Engineer: A leucine in the last helix, next to a beta strand, marks the site on our target, a phospholipase/carboxylesterase/thioesterase domain-containing protein from Bacteroidota.

The target sequence is: MSEKHNLKVEKTATYYTLGNVKTAKTIWFVLHGYGMLAKYFIKKFEPILNEETCIIAPDGLSKFYTQGFYGRVGATWMTKEDREEEIEDYINYLNKLYEVNIAENNNENVKINLLGFSQGGATVSRWAASKKITFNNLILWASVFPDDMTFDFLNNNNTFVLLGDKDEFATDKNVQTQKEVLAKSGVDFTLIKFEGAHDIPKKIILEQTQLNSWN

The starting nanobody is: QVQLQESGGGLVQPGGSLRLSCAASGFTFSGHNMYWVRQAPEKGLEWVSTIRPGLDPAYYKDSVKGRFTVSRDNAKNTLYLQMNSLKPEDAAQYYCAKQPRVLEATVSEQLFSLYRGQGTQVTVSS

A model of the two together, with the target as the first chain:
Amino acid sequence: MSEKHNLKVEKTATYYTLGNVKTAKTIWFVLHGYGMLAKYFIKKFEPILNEETCIIAPDGLSKFYTQGFYGRVGATWMTKEDREEEIEDYINYLNKLYEVNIAENNNENVKINLLGFSQGGATVSRWAASKKITFNNLILWASVFPDDMTFDFLNNNNTFVLLGDKDEFATDKNVQTQKEVLAKSGVDFTLIKFEGAHDIPKKIILEQTQLNSWN
Amino acid sequence: QVQLQESGGGLVQPGGSLRLSCAASGFTFSGHNMYWVRQAPEKGLEWVSTIRPGLDPAYYKDSVKGRFTVSRDNAKNTLYLQMNSLKPEDAAQYYCAKQPRVLEATVSEQLFSLYRGQGTQVTVSS
């Protein structure tokens, strides 16, 4: 019978930006889904970029070949193995990412948006729930909150869940359970169903950014 | 019961000003996003402005930015819309609105799913 041990080590983590973090009035932290890479994921946010916006997209800490040992590479925030350790690690990483970038910003009242897509939705939710950062909007795209969370970190900051009507990962049961839990929290909550699948369509992110005043 | 009551509409000449008020009751006003929406003849509902609890500045439709100012007085449970440099295009029924605690909507339903008052009419004519 083997004996398990843990050792903490330093790791180089990679993130990408669009726009100028120093002058931005709105900063977005956008967390990709399972098997994605931030350098491609960040491009989904080009439509909402302007001279007052900065988009920050971190890679998940673990990268792998998505098919065999060659070809396309993806990243993940965690797996079922060492779940609690991986969650602690990505929270620490994201807190450091936040601290470094917010320290460079020149605006006292910068707006902070947290967005997670798919697996990144669970990641961004746990990051927000750590209460180590402040934010203005929490946006779960093609995702719902993890089922093992409490919602005491939600307040008058706006919370948004966006789901495609053809998204096979958004089951009616999971969505209904999520609605019931959030209704009991006493916090404003917006669930938007858009025409689409498991994706962030350009038209939808543009339209929602304006309607919800995310920028 | 949530109640929203708009007032302050009227007839004004182009370039004039009006200040709309919205008296709110039946919910914790200070904890909610508040909206101004409008509806002109032959048009659907149109978003005008959003003001959030604890957030500054407020947000505006491009066509009214710089001319309209939304504000709130949480002590009086009152939302305001100061409208300056009014244009014929601004003529509409104006509604104060709030998000339900759990808003579930399609994209096309989103504005219609907000709680609205009865509205107040703004008419702009020479």
């Amino acid at each position: 019978m083997s004996e398990k041990h843990n050792l903490k080590v330093e790791k180089t983590a990679t993130y990408y930006t669009l726009g100028n973090v120093k002058t931005a009035k709105t900063i977005w932290f956008v967390l990709h889904g399972y098997g994605m890479l931030a350098k491609y994921f960040i491009k989904k946010f080009e439509p909402i970029l302007n001279e007052e916006t900065c988009i920050i997209a971190p890679d998940g800490l673990s990268k792998f070949y998505t098919q065999g040992f060659y070809g396309r590479v993806g990243a993940t925030w965690m797996t079922k193995e060492d779940r609690e350790e991986e969650i602690e690690d990505y929270i620490n990483y994201l807190n450091k990412l936040y601290e470094v970038n917010i320290a460079e910003n020149n605006n006292e009242n910068v707006k902070i948006n947290l967005l997670g897509f798919s697996q990144g939705g669970a990641t961004v939710s746990r990051w927000a729930a750590s209460k180590k950062i402040t934010f203005n909007n929490l946006i779960l795209w093609a995702s719902v909150f993890p089922d093992d969370m409490t919602f005491d970190f939600l307040n008058n900051n706006n919370t948004f869940v966006l789901l495609g009507d053809k998204d096979e990962f958004a089951t009616d049961k999971n969505v209904q359970t999520q609605k019931e839990v959030l209704a009991k929290s006493g916090v404003d909550f917006t669930l938007i169903k858009f025409e689409g699948a498991h994706d962030i369509p350009k038209k939808i992110i543009l339209e929602q950014t304006q309607l919800n005043s995310w920028n | 019961q949530v109640q929203l009551q708009e007032s302050g509409g009227g007839l004004v000449q182009p370039g004039g000003s009006l200040r709309l008020s919205c008296a709110a009751s039946g919910f914790t006003f200070s904890g909610h996003n508040m909206y101004w929406v409008r509806q002109a003849p032959e048009k659907g509902l149109e978003w005008v402005s959003t003001i959030r609890p604890g957030l500054d500045p407020a947000y505006y439709k491009d066509s009214v930015k710089g001319r309209f100012t939304v504000s709130r007085d949480n002590a009086k449970n009152t939302l305001y819309l100061q409208m300056n440099s009014l244009k014929p295009e601004d003529a509409a029924q104006y509604y104060c609105a709030k998000q339900p605690r759990v808003l579930e909507a399609t994209v096309s339903e989103q504005l219609f799913s907000l709680y609205r008052g009865q509205g107040t009419q703004v008419t702009v004519s020479s």

How do they meet?

Analyst: That leucine is target L211, touched by binder W47 and Q110. CDR3 pairs its backbone with the target strand from F189 to K193, while CDR2 lies near the target's C-terminus. Numbering is sequential along each chain, with no antibody scheme. Every structure here is predicted, and every binding outcome is inferred from those structures, not measured.

Engineer: What does P to R at position 57 do?

Analyst: Predicted binding is improved, and this mutant becomes the current lead. The CDR2 proline has no steady target contact, while arginine comes near target K111. Two neighbouring positive charges do not explain the gain.

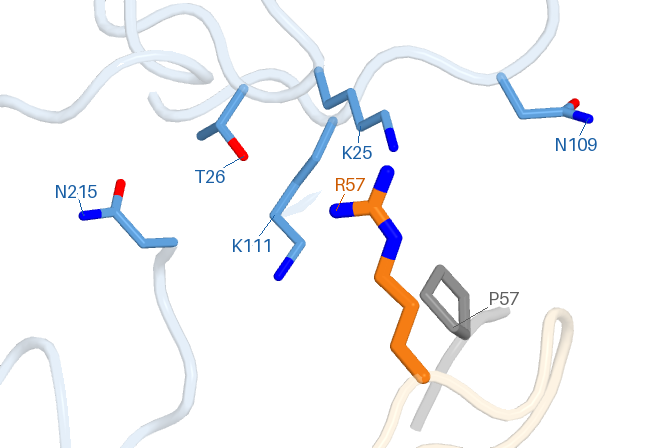
P to R at position 57, with the old side chain gray, the new one orange, and target K25, T26, N109, K111 and N215 blue. The close-ups each come from a single predicted structure, whose polar contacts are dashed; the text follows the consensus of the predictions, so the two can differ.

Engineer: And A to G at position 105?

Analyst: Predicted binding is greatly reduced. The alanine's backbone hydrogen-bonds to those of target L191 and K193, but the mutant cannot be placed reliably. Glycine's flexibility may loosen this stretch of CDR3.

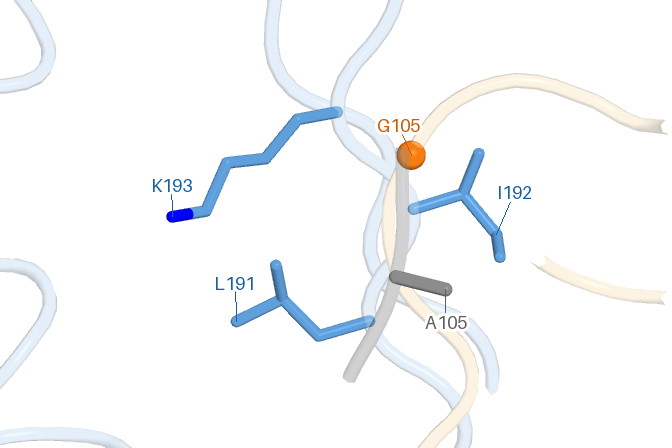
A to G at position 105, laid onto the earlier pose beside target L191, I192 and K193.

Engineer: What about T to M at position 106?

Analyst: It sharply reduces predicted binding. This CDR3 threonine only grazes target K193, and methionine leaves the pose uncertain. So light a contact does not account for the loss.

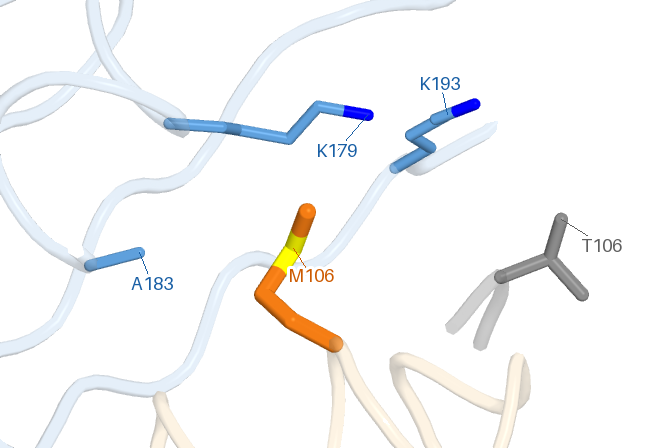
T to M at position 106, laid onto the earlier pose near target K179, A183 and K193.

Engineer: How does A to Q at position 105 fare?

Analyst: Predicted binding is much reduced. Alanine's pairing with the target strand gives way to an uncertain pose. Taken with glycine, this suggests the position needs a small residue that still restrains the backbone.

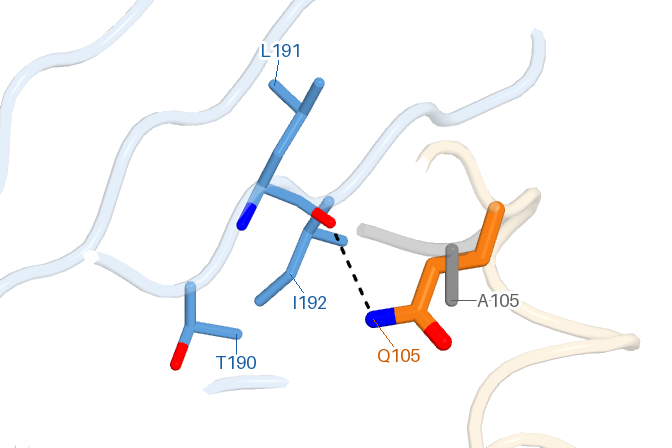
A to Q at position 105, with target T190, L191 and I192.

Engineer: What follows from Y to H at position 59?

Analyst: Predicted binding improves, so the current lead takes this CDR2 mutation too. Tyrosine rests against target S213 and N215, hydrogen-bonding to target K111 and the N215 backbone. Histidine touches target Q210 and S213 and hydrogen-bonds to the serine, so a smaller polar ring may fit this helix end better. Binder R52 also gains a hydrogen bond to the target N215 backbone, and binder R57 one to target T26.

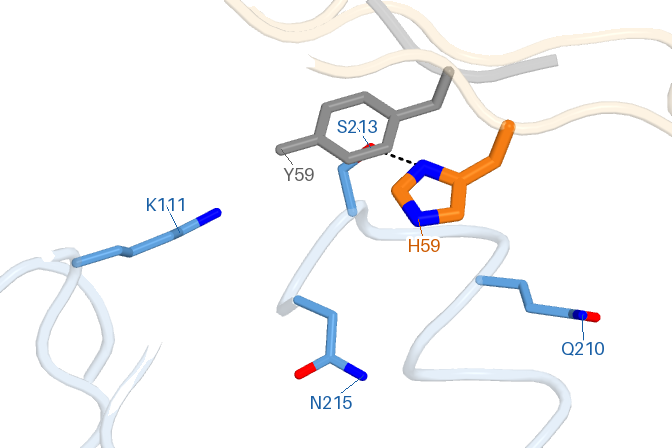
Y to H at position 59, with target K111, Q210, S213 and N215.

Engineer: And T to M at position 50?

Analyst: Predicted binding is strongly reduced. This CDR2 threonine hydrogen-bonds to the backbone of target L211, whereas methionine, lacking a hydroxyl, leans on target S213. Among other shifts, binder R52 and R57 lose their bonds to the target N215 backbone, so the longer side chain may displace the loop.

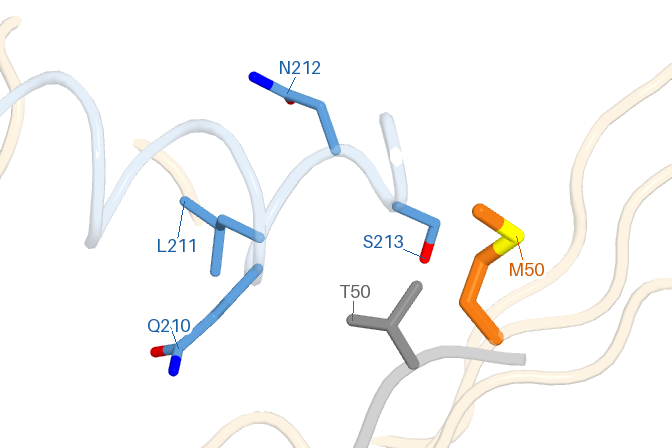
T to M at position 50, with target Q210, L211, N212 and S213.

Engineer: What happens with Y to N at position 35?

Analyst: Predicted binding is reduced. The CDR1 tyrosine lies against target L211, while asparagine makes no lasting contact, probably being too short and polar to cover the leucine. Binder T50 also loses its bond to that leucine's backbone.

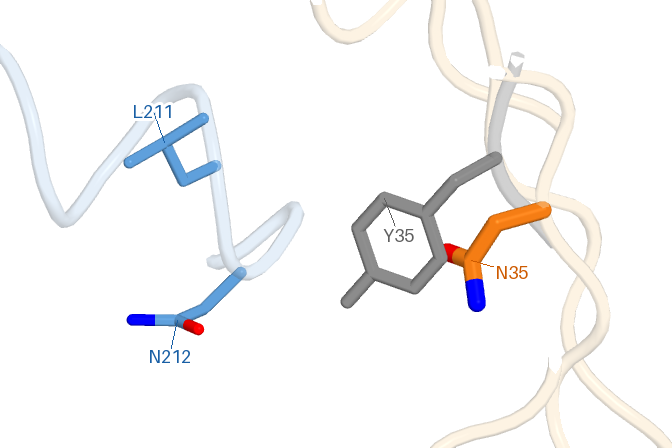
Y to N at position 35, with target L211 and N212.

Engineer: How about L to Y at position 103?

Analyst: That reduces predicted binding. Both CDR3 residues pair with the backbone of target F189 and L191 and rest on target T190. Binder R52 loses its bond to the target N215 backbone, but the local contacts offer no explanation.

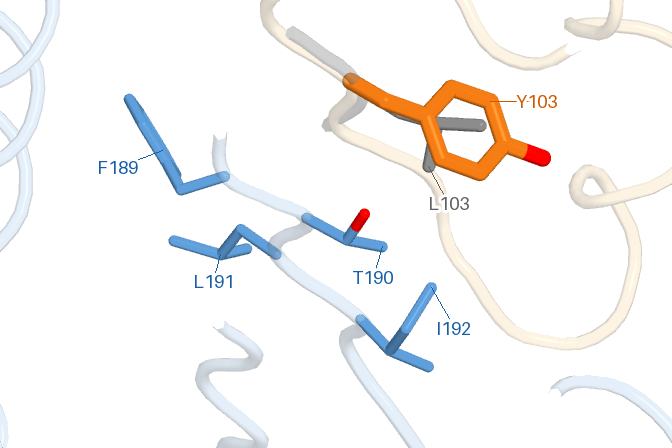
L to Y at position 103, with target F189, T190, L191 and I192.

Engineer: And R to L at position 101?

Analyst: The reduction in predicted binding is large. This CDR3 arginine forms a salt bridge with target D188 and hydrogen-bonds to the backbone of target G186 and F189. Leucine yields no dependable pose, plausibly because it cannot supply the charge that anchors this end of the pairing.

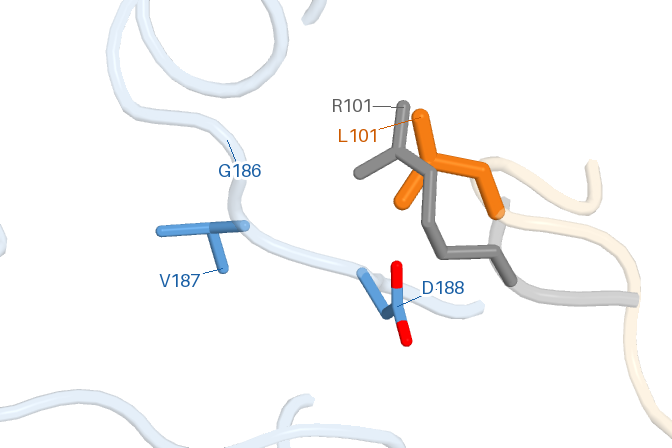
R to L at position 101, with target G186, V187 and D188.

Engineer: What does R to E at position 57 do?

Analyst: Predicted binding is reduced. In the current lead, arginine touches target K25 and N215 and hydrogen-bonds to target T26 and the N215 backbone. Glutamate only touches target K111, and its opposite charge apparently cannot make up the difference.

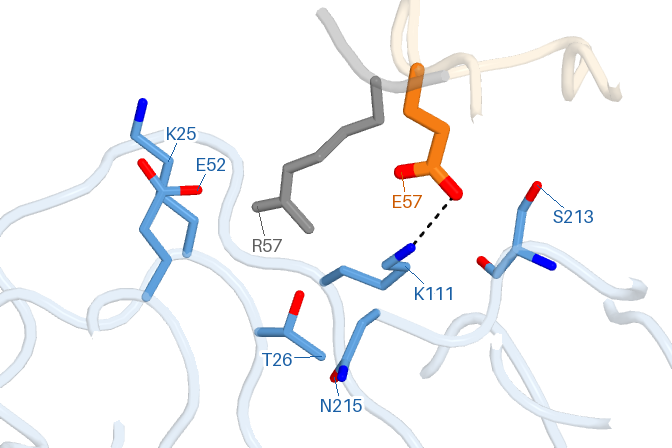
R to E at position 57, with target K25, T26, K111 and N215.

Engineer: What about Q to K at position 99?

Analyst: Predicted binding is improved, and lysine joins the current lead. Both CDR3 residues hydrogen-bond to target T190, and glutamine also nestles against it, so the contacts leave the gain unexplained.

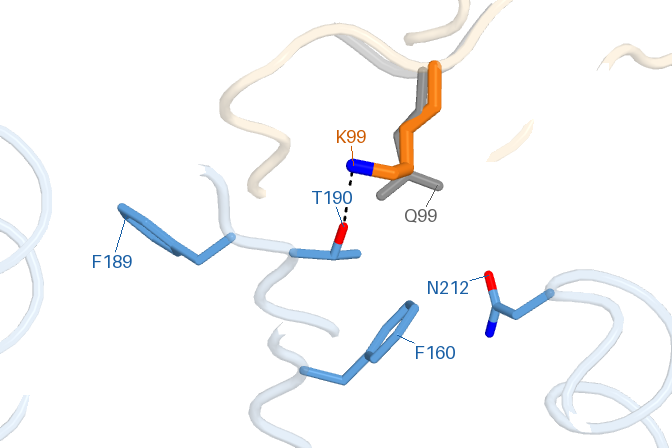
Q to K at position 99, with target F160, F189, T190 and N212.

Engineer: And R to N at position 57?

Analyst: Here predicted binding is greatly reduced. Arginine now only brushes target E52, S213 and N215, and asparagine holds no steady contact. Binder N33 also loses its hydrogen bond to the target N212 backbone. Since proline, glutamate and asparagine all trail arginine, reach may matter, though these contacts hardly explain so large a drop.

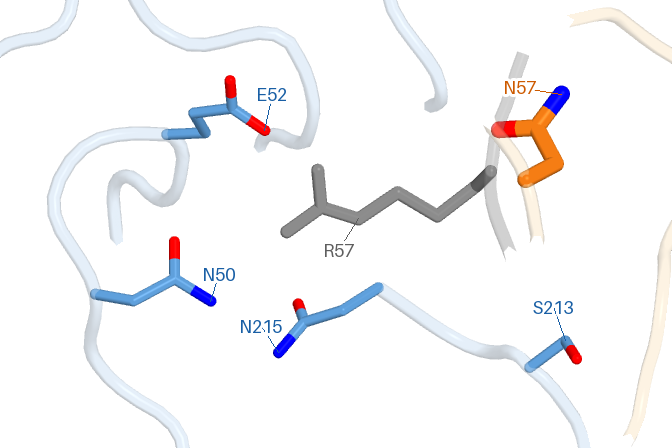
R to N at position 57, with target N50, E52, S213 and N215.

Engineer: How does R to D at position 52 fare?

Analyst: It improves predicted binding and is carried into the current lead. The CDR2 arginine hydrogen-bonds to the target N215 backbone and lies against target S213 and K111. Aspartate instead forms a salt bridge with that lysine, probably turning repulsion into attraction. Binder R57 now touches the same lysine, and the acid may offset their like charges.

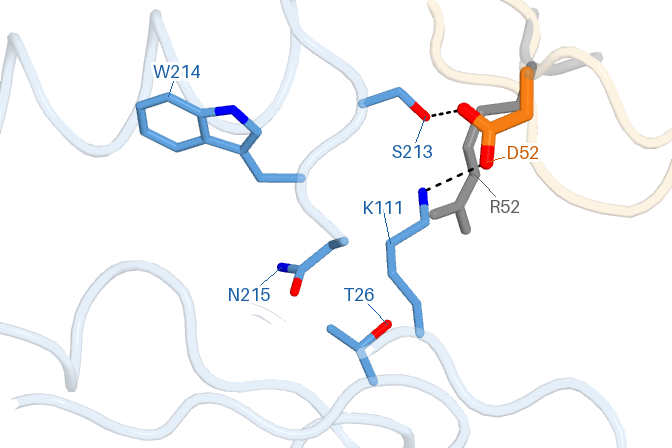
R to D at position 52, with target T26, K111, S213 and N215.

Engineer: What comes of T to Y at position 106?

Analyst: Predicted binding is essentially unchanged, so threonine stays. Where threonine skims target K193, tyrosine rests on both it and target D165, without evident benefit. Tolerance of this ring argues against bulk alone as methionine's problem.

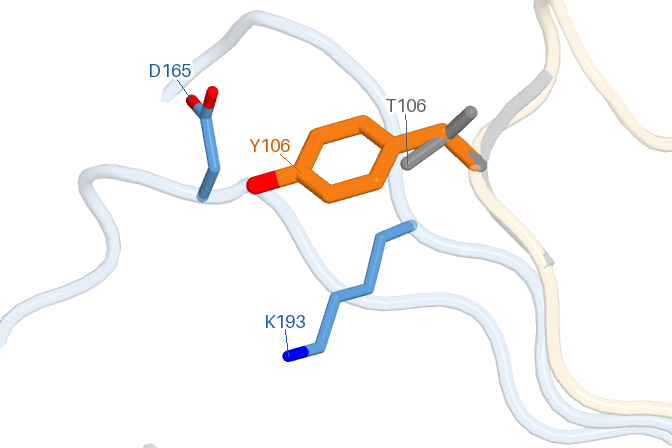
T to Y at position 106, with target D165 and K193.

Engineer: And L to F at position 103?

Analyst: Predicted binding is about unchanged, and leucine remains. Phenylalanine keeps the backbone pairing and the contact with target T190, adding target I192. Tyrosine's drawback may therefore be its hydroxyl, although the two mutants come from different leads.

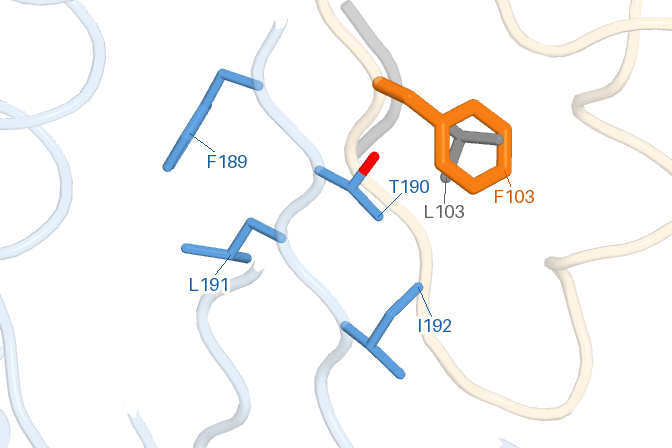
L to F at position 103, with target F189, T190, L191 and I192.

Engineer: Which design is best overall?

Analyst: The current lead, carrying D52, R57, H59 and K99, has greatly improved predicted binding over the start and a confidently modelled interface.

Its sequence is: QVQLQESGGGLVQPGGSLRLSCAASGFTFSGHNMYWVRQAPEKGLEWVSTIDPGLDRAHYKDSVKGRFTVSRDNAKNTLYLQMNSLKPEDAAQYYCAKKPRVLEATVSEQLFSLYRGQGTQVTVSS

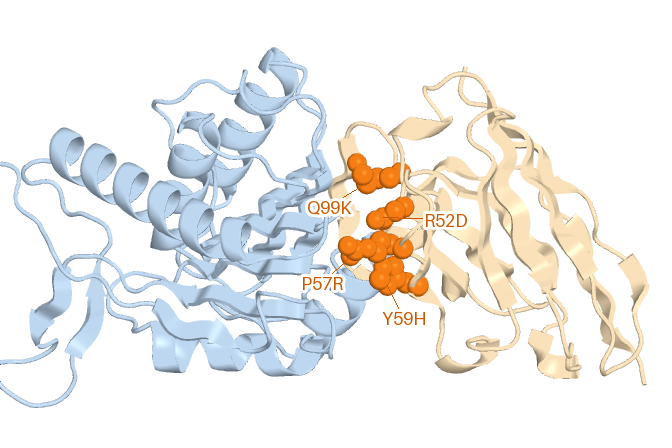
The whole final complex, with the target pale blue, the binder pale orange, and side chains that differ from the start as orange spheres.

Engineer: What does this target want from a binder?

Analyst: The predictions favor a CDR3 paired with the target strand through binder positions 101, 103, 105 and 107. They prefer arginine at 101 facing target D188, leucine or phenylalanine at 103, alanine at 105, and lysine at 99 beside target T190. At target L211, they favor binder Y35 against the side chain and the small, polar binder T50 bonded to the backbone. Elsewhere in CDR2, they favor an acid at 52 opposite target K111, a long arginine at 57 and histidine at 59.

They disfavor glycine or glutamine at binder position 105, methionine at 50 or 106, tyrosine at 103, and the shorter replacements tried at 35, 57 and 101. Extra contact alone does not ensure improved predicted binding.